Substitutions in a minibinder against aspartate 1-decarboxylase

The binder covered a surface made mostly of beta strands on aspartate 1-decarboxylase from an unclassified gammaproteobacterium. Strands from near both ends and from the middle of the target chain offered hydrophobic side chains and exposed backbone, bordered by charged loops. The 87-residue minibinder met this surface mainly with its first helix and first strand. All structures and outcomes here were computed, and none was confirmed by experiment.

Target sequence: MFITVLKSKLHRVKVTSTNPDYDGSCGIDLNWMEELGIKEFEQVHIYNITNGNRFITYAFSEEKGKKEISLNGAAAHKAKAGDLVIICSYMICDKDDKFVQPKIIKINN

Starting binder sequence: GIAPLEDVLSPAKPRALLDHLQRQLADVDDESMPQLVVVRDRGRRRDLPLAILVQGGRVVGVAVYPPGADSAAAFEEADRELRRRAS

The predicted pose of the binder on its target:
């Protein structure tokens, strides 16, 4: 039996831009992606703390060190710049496997 | 190369994995691109990247490839193959 377990989490990060006319995606500062082991095109689940919306998209990298978080395409309608979000990726494993400890960054916002 | 799930998982697992993926199905923002999901297969002692194509809220294609491939190039190959199979 397969289960889905937390792989990576970026907690309480601020959305810096929304771009409804771009292809759907979530842009994430590459420093955070490297620390969390999130790759481009990896599925990410996004939970908007500010408004309660939840949605799923895929990650792509933003310029290292700018601390940008962008939401593009249909995802842009689920948040505003300034909203606080949780960005998670998950791993599918057999229920009898030992879990790998998730990588977590908590932002103080 | 892209490999079928049956070639890379233990024989009893491909259907269970597909059922799990379908239950996990969520409102993907952009169905024009596959999603990359990591599956840990302890029977083969490795993590397997899956490209998952979703159309109309359903998983219509899944491909997996060996670890260590350039993920961007492998993802583009998986996208082409999955769309060819779905057409």
């Amino acid at each position: 039996m397969f289960i889905t377990v937390l792989k990576s989490k970026l907690h309480r990060v601020k959305v810096t831009s929304t771009n409804p006319d771009y292809d759907g995606s979530c842009g994430i500062d590459l420093n955070w992606m490297e620390e969390l082991g999130i790759k481009e095109f990896e599925q990410v689940h996004i939970y908007n703390i500010t408004n309660g919306n939840r949605f799923i998209t895929y990650a792509f990298s933003e310029e290292k060190g700018k601390k940008e978080i962008s939401l593009n395409g249909a995802a842009a309608h689920k948040a505003k710049a300034g909203d606080l979000v949780i960005i998670c990726s998950y791993m599918i494993c057999d229920k009898d496997d030992k879990f790998v400890q998730p990588k977590i960054i908590k932002i103080n916002n | 190369g892209i490999a079928p799930l049956e070639d890379v998982l233990s024989p009893a697992k491909p259907r269970a994995l597909l059922d799990h993926l379908q239950r996990q199905l969520a409102d993907v923002d952009d169905e024009s691109m596959p999603q990359l999901v990591v599956v840990r297969d302890r029977g083969r002692r490795r993590d397997l990247p899956l490209a998952i194509l979703v159309q109309g809220g359903r998983v219509v294609g899944v491909a997996v490839y060996p670890p260590g491939a350039d993920s961007a190039a492998a993802f583009e190959e998986a996208d082409r193959e999955l769309r060819r199979r779905a057409s």

At the start, the binder's first helix lay over the target's Phe2, Ile3, Thr4 and Ile92, while its first strand formed backbone hydrogen bonds with the target's Phe41, Gln43 and Ile92. Each design was made from, and compared with, the parent sequence, meaning the best one up to that point. Substituted residues always belong to the binder.

Methionine in place of Lys13, glutamate in place of Asp27, phenylalanine in place of Val28 and proline in place of Asp47 together weakened predicted binding. Lys13 had rested against the target's Phe2 and formed a salt bridge with its Asp94, which neutral methionine cannot do. The other three had only grazed the target's Ile56 or Met91. The design could not be placed reliably on the target, and no single substitution could be blamed.

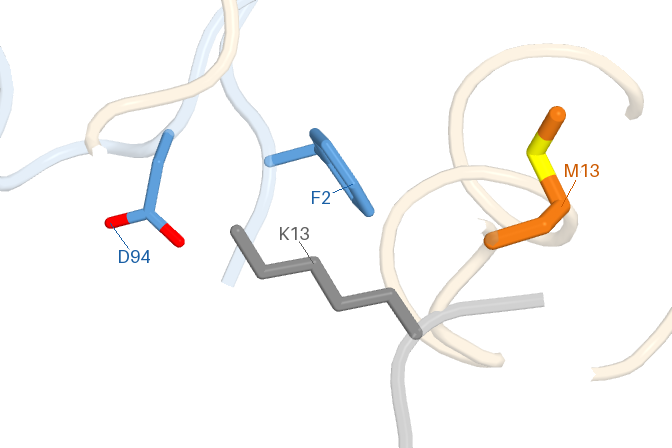
Methionine in place of Lys13, laid onto the parent's pose near target Phe2 and Asp94, with the old side chain gray, the new one orange and target residues blue. Dashes in these pictures mark polar contacts in a single prediction; the text counts only contacts that most of the models share.

The next design had lysine in place of His20, phenylalanine in place of both Val28 and Val39, and alanine in place of Arg40; modelled binding dropped. His20 had hydrogen-bonded to the target's Thr4 and Phe2 backbone, Val39 had touched its Ile92, and Arg40 had lain along its Met91, Cys93 and Val100. Helix and strand were thus disturbed at once, and no dependable arrangement emerged.

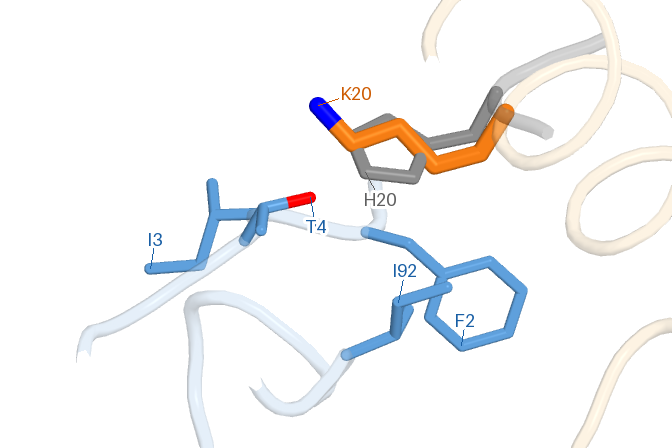
Lysine in place of His20, with target Phe2, Ile3, Thr4 and Ile92.

The model indicated that asparagine in place of Asp30, leucine in place of Gln35, asparagine in place of Leu36 and methionine in place of Asp47 weakened the interface. Asp30 had touched the target's Gly24 and Gln35 its Gln43, while Leu36 had paired with the backbone of its Phe41 and Gln43. The binder's placement became uncertain, so the four effects could not be separated.

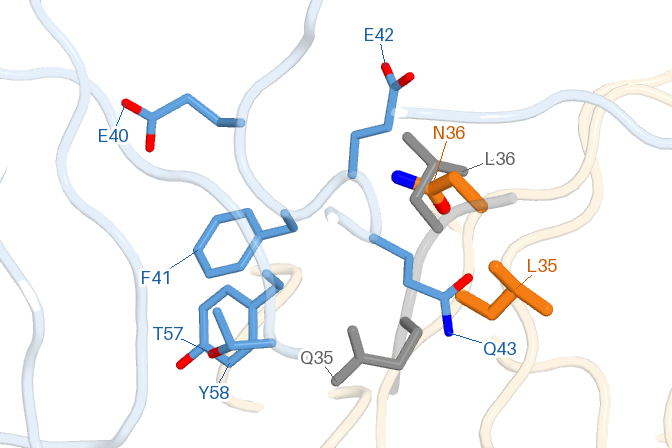
Asparagine in place of Leu36 and leucine in place of Gln35, with target residues including Phe41, Glu42 and Gln43.

A design with methionine in place of Glu31 was set against the parent sequence, and its predicted binding was superior. The glutamate had made no steady contact, and the methionine only brushed the target's Gln43, so the contacts explained little. Removing a negative charge from a strand running near the target's Glu40 and Glu42 may have helped. This design became the parent sequence.

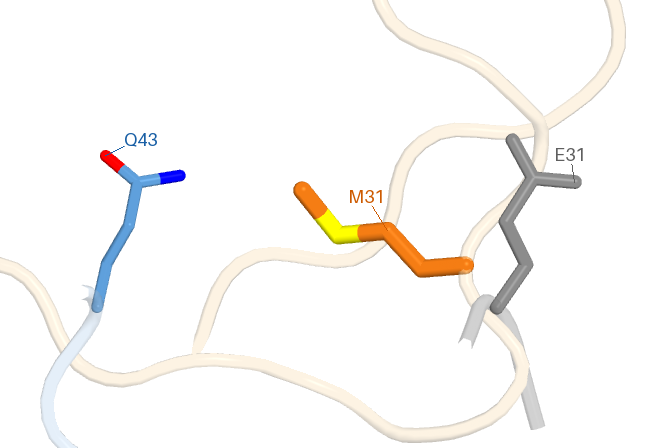
Methionine in place of Glu31, with target Gln43.

Histidine in place of Leu36 weakened computed binding. Leucine had lain against the target's Glu42 and paired with the backbone of its Phe41 and Gln43. The binder shifted, leaving histidine in faint contact with the target's Met91 and Ile92. Among other changes, binder Arg40 gained a salt bridge to target Asp97, but binder Lys13, Leu17 and Met33 came away from target Phe2, Ile92 and Tyr58, respectively. Histidine apparently gave up the old pairing without securing a new hold.

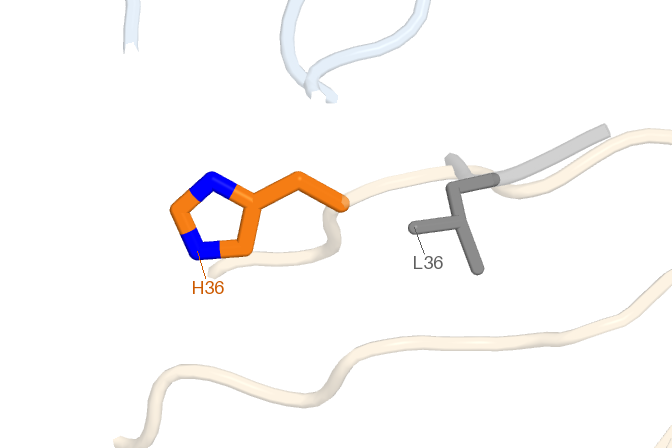
Histidine in place of Leu36, with the old binder laid onto the new pose and no target residue close enough to draw.

With phenylalanine in place of Met33, binding dropped in the model. Methionine had sat against the target's Tyr58, whereas the ring barely reached Tyr58 and Asp23 on the target. In this pose, the flexible side chain seemed to fit better than the rigid one.

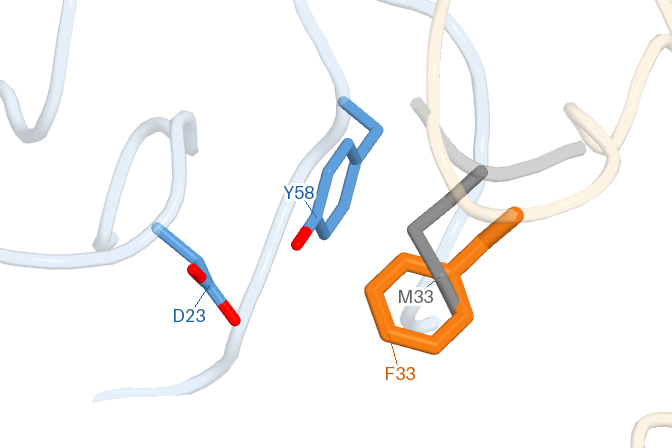
Phenylalanine in place of Met33, with target Asp23 and Tyr58.

According to the model, tyrosine in place of Leu17 greatly weakened the interface. Leucine had nestled against the target's Phe2 and Ile92, and with tyrosine no reliable complex was obtained. A large ring with a polar tip probably suited this hydrophobic spot poorly.

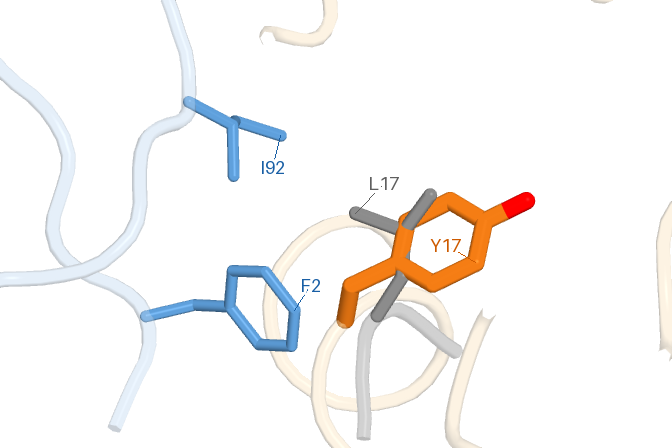
Tyrosine in place of Leu17, with target Phe2 and Ile92.

A design with isoleucine in place of both Val38 and Val39, and glutamate in place of both Asp47 and Phe75, proved inferior to the parent sequence in predicted binding. Val38 had touched the target's Lys7 and Met91 and paired with its Ile92, which Val39 also contacted. Phe75 had leaned on the target's Phe41. Although three substitutions were conservative, the model could not settle on a placement. Trading an aromatic contact for a charge was a plausible cause, but was not tested alone.

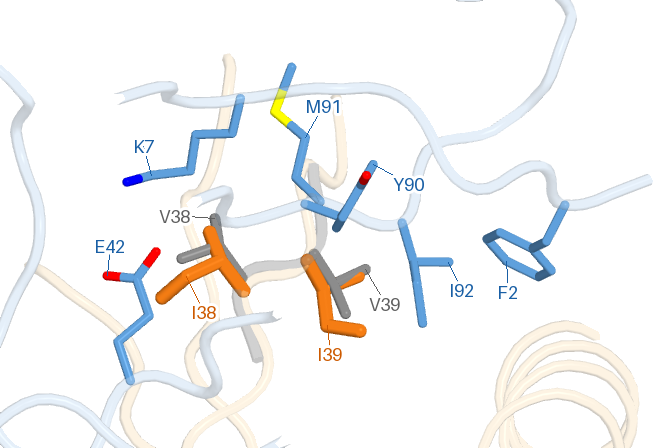
Isoleucine in place of Val38 and Val39, with target residues including Lys7, Met91 and Ile92.

Phenylalanine in place of Leu17 weakened predicted binding. Leucine's fit against the target's Phe2 and Ile92 again gave way to an uncertain placement. Since phenylalanine lacks tyrosine's hydroxyl, the ring's size or shape was probably part of the problem.

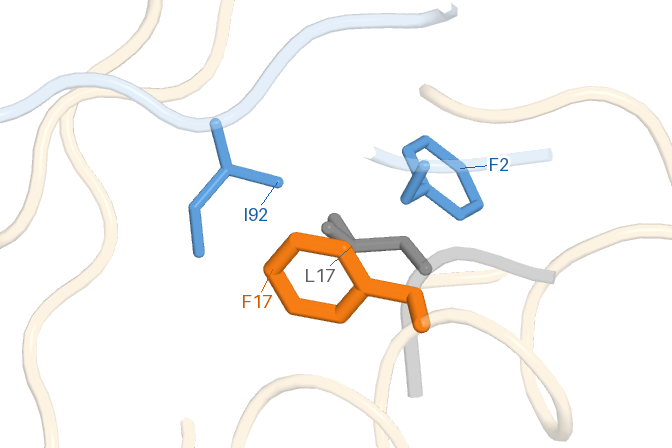
Phenylalanine in place of Leu17, with target Phe2 and Ile92.

Arginine was tried in place of Leu21, and modelled binding dropped sharply. Leucine had helped cover the target's Ile92, and the variant had no trustworthy position on the target. A long, charged side chain was likely costly to accommodate against that nonpolar residue.

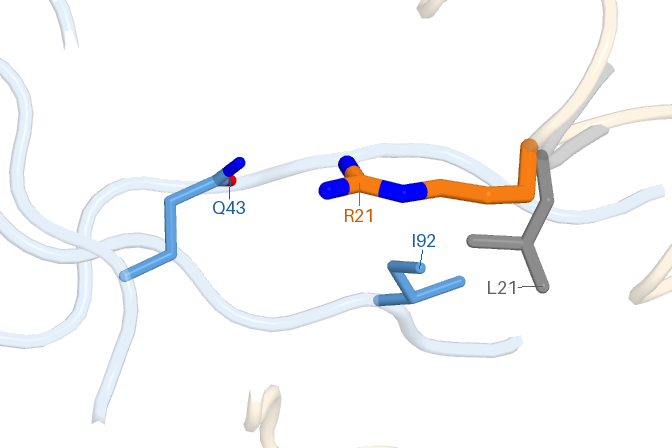
Arginine in place of Leu21, with target Gln43 and Ile92.

The model indicated that isoleucine in place of His20 weakened the interface. Histidine had fitted against the target's Phe2, Ile3 and Ile92 while hydrogen-bonding to its Thr4 and Phe2 backbone. Isoleucine offers nonpolar surface but no side-chain hydrogen bonds, and the complex became uncertain. Together with the earlier lysine design, this suggested a need for a compact ring that was also polar.

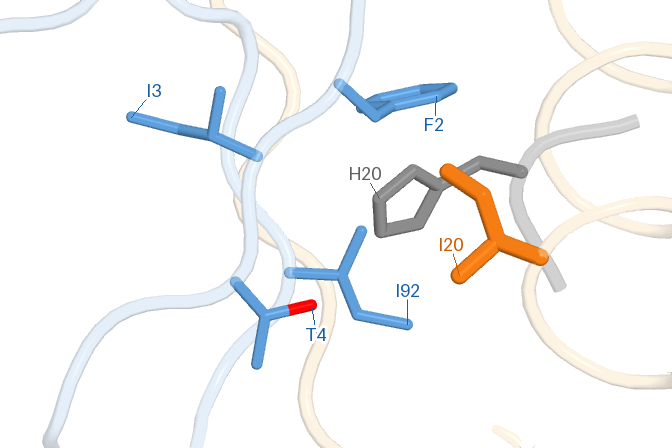
Isoleucine in place of His20, with target Phe2, Ile3, Thr4 and Ile92.

A design with aspartate in place of Leu36 was compared with the parent sequence, and its predicted binding was far superior. The binder shifted, and position 36 exchanged its backbone pairing with the target's Phe41 and Gln43 for pairing with Ile92. The aspartate formed salt bridges with the target's Lys7 and Lys39, despite the like charge of its Glu42 nearby. Binder Met31 reached target Tyr58, and binder Pro34 met target Lys39 and Phe41.

Binder Lys13, Leu17 and Met33 lost the same contacts as in the histidine design, so the difference probably lay in the negative charge, which could anchor the shifted strand to the lysines. Neither histidine nor the earlier asparagine offered that. This design became the parent sequence.

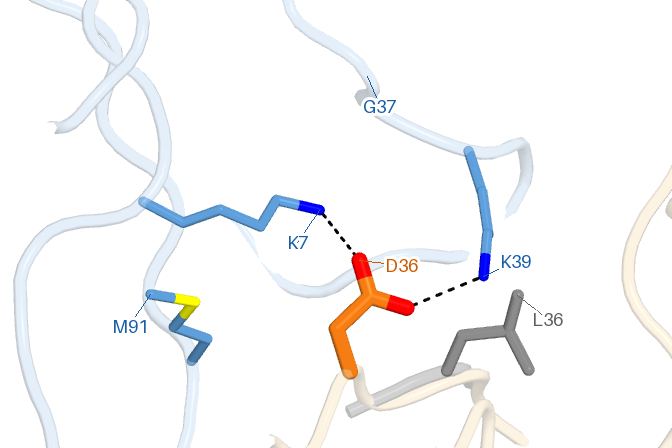
Aspartate in place of Leu36, with the old binder laid onto the new pose and target Lys7, Gly37, Lys39 and Met91 drawn.

Serine in place of Asp27, phenylalanine in place of Met33, alanine in place of Pro34 and arginine in place of Val38 together greatly strengthened computed binding. Ala34 formed backbone hydrogen bonds with the target's Phe41 and Gln43, restoring the pairing once held by Leu36. Proline lacks the amide hydrogen needed for full strand pairing, which made this an attractive explanation, though no design isolated it. Arg38 kept valine's backbone bonds to the target's Ile92 and Asp94 and added contact with its Met91. Position 27 remained out of contact.

Phe33 rested on the target's Gln43, where methionine had only skimmed its Phe41. This substitution had been unfavorable alone, but it now sat in a different pose. Nearby, binder Met31 moved from target Tyr58 to Thr57. All four substitutions were carried into the new parent sequence.

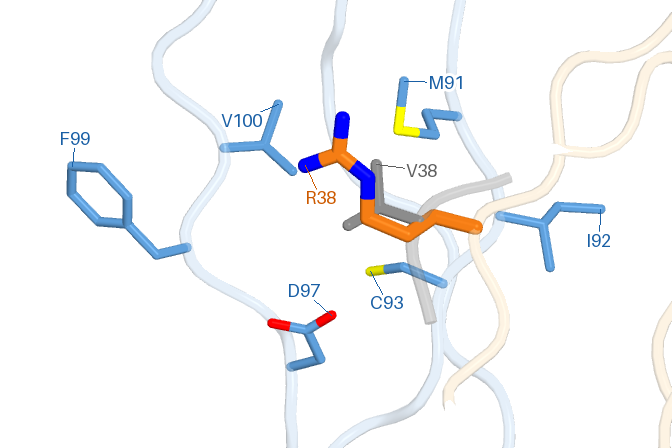
Arginine in place of Val38, with target residues including Met91, Ile92, Cys93 and Asp97.

With arginine in place of Glu76, modelled binding held about steady. Both side chains lay against the target's Phe41, although binder Ala72 lost touch with target Glu40. Charge appeared to matter little at this position on the second helix, and the parent sequence was kept.

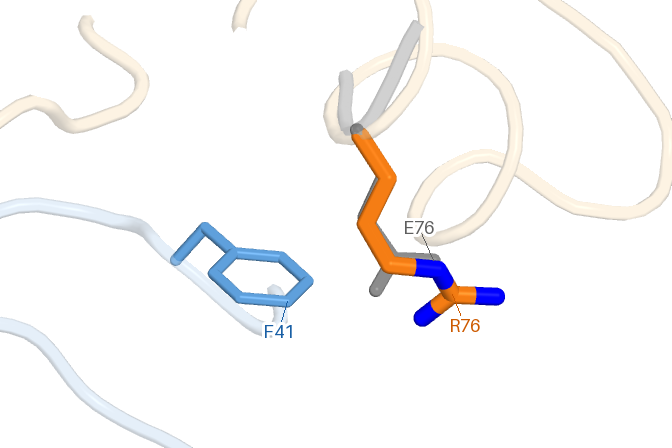
Arginine in place of Glu76, with target Phe41.

In the model, methionine in place of Ala34, asparagine in place of Gln35, alanine in place of Arg40 and tryptophan in place of Phe75 weakened the interface. Met34 kept the backbone pairing, and Trp75 still met the target's Phe41. Asn35, however, traded a hydrogen bond to the target's Tyr90 backbone for one to its Gln43, and Ala40 gave up the salt bridge to its Asp97. Binder Gln24, Ala72 and Glu76 also lost contacts. Any of these changes might have contributed.

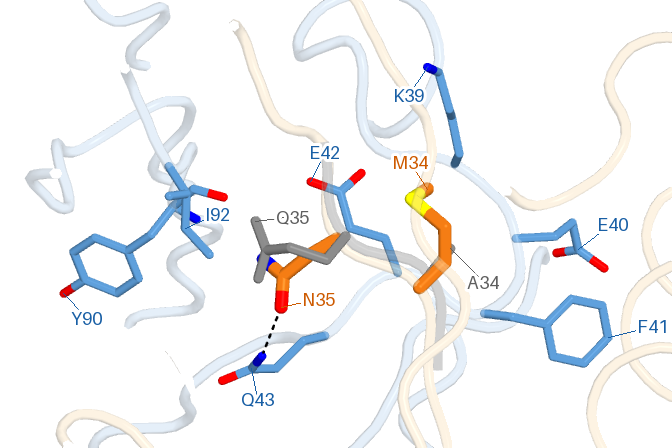
Methionine in place of Ala34 and asparagine in place of Gln35, with target residues including Phe41, Gln43, Tyr90 and Ile92.

A design with methionine in place of Leu17, valine in place of Leu21, asparagine in place of Phe33 and valine in place of Phe75 was far inferior to the parent sequence in predicted binding. The original residues had covered the target's Phe2, Ile92, Gln43 and Phe41, respectively. Three replacements were smaller, so a general loss of nonpolar contact may explain why no credible complex emerged.

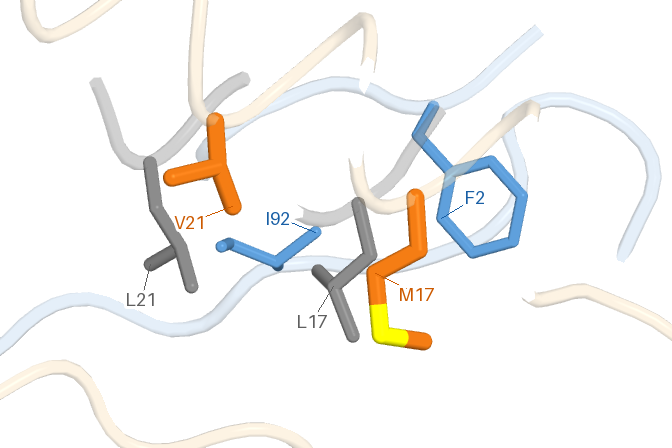
Methionine in place of Leu17 and valine in place of Leu21, with target Phe2 and Ile92.

Glutamine in place of Glu76 left predicted binding essentially unchanged. The neutral amide touched the target's Phe41 just as the acid had, again suggesting that the charge was dispensable. The parent sequence stayed.

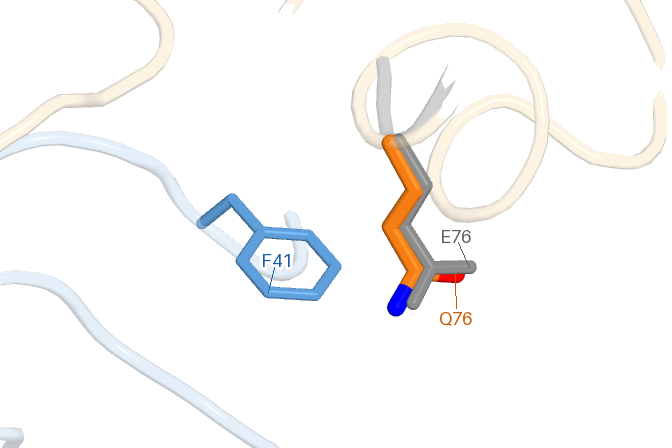
Glutamine in place of Glu76, with target Phe41.

Tyrosine was tried in place of Leu17 in this newer parent sequence, and modelled binding dropped sharply. This time the binder could be placed, and the ring reached the target's Ile92 as well as Phe2, leucine's partner. Binder Tyr65 also gained a hydrogen bond to target Lys39. However, binder Gln35 lost its bond to the target's Tyr90 backbone, and binder Asp36 lost its salt bridge to target Lys7. The bulky ring seemed to gain local contact at the expense of the strand's fit.

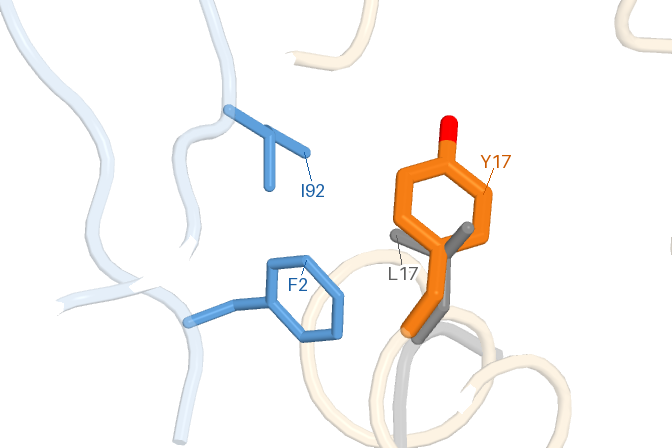
Tyrosine in place of Leu17, with target Phe2 and Ile92.

The model indicated that isoleucine in place of Glu76 left the interface about as strong as before. Isoleucine also rested on the target's Phe41, and binder Met31 regained contact with target Tyr58, without evident benefit. The parent sequence was retained.

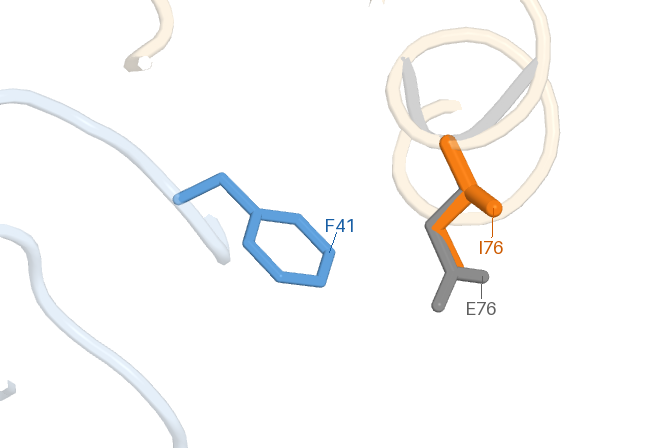
Isoleucine in place of Glu76, with target Phe41.

The best design overall carried Ser27, Met31, Phe33, Ala34, Asp36 and Arg38. Its predicted binding was far better than that of the starting sequence, and its interface was modelled with confidence.

Final binder sequence: GIAPLEDVLSPAKPRALLDHLQRQLASVDDMSFAQDVRVRDRGRRRDLPLAILVQGGRVVGVAVYPPGADSAAAFEEADRELRRRAS

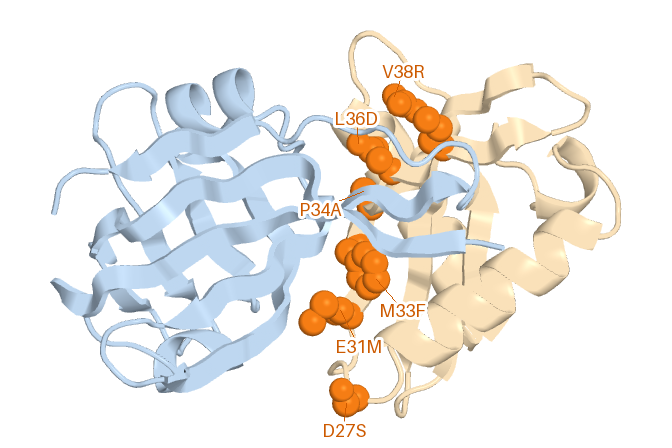
The whole final complex, with the target pale blue, the binder pale orange and the side chains that differ from the start as orange spheres.

On this target, the predictions favored a binder strand paired by its backbone with the target's Phe41 and Gln43 at one end and its Ile92 and Asp94 at the other. The clearest side-chain preference was for aspartate at binder position 36, facing target Lys7 and Lys39. The best strand also had methionine at 31 and, as a group, phenylalanine at 33, alanine rather than proline at 34 and arginine at 38. It retained Gln35 for the target's Tyr90 backbone and Arg40 for its Asp97, though neither was tested alone.

Over the target's Phe2, Thr4 and Ile92, the predictions favored leucines at binder positions 17 and 21, with a hydrogen-bonding histidine at 20. They disfavored aromatic rings at 17, isoleucine at 20, arginine at 21 and histidine at 36. Beside the target's Phe41, binder Phe75 was replaced only in unfavorable combinations, while position 76 accepted acidic, basic, polar and nonpolar side chains with little predicted difference.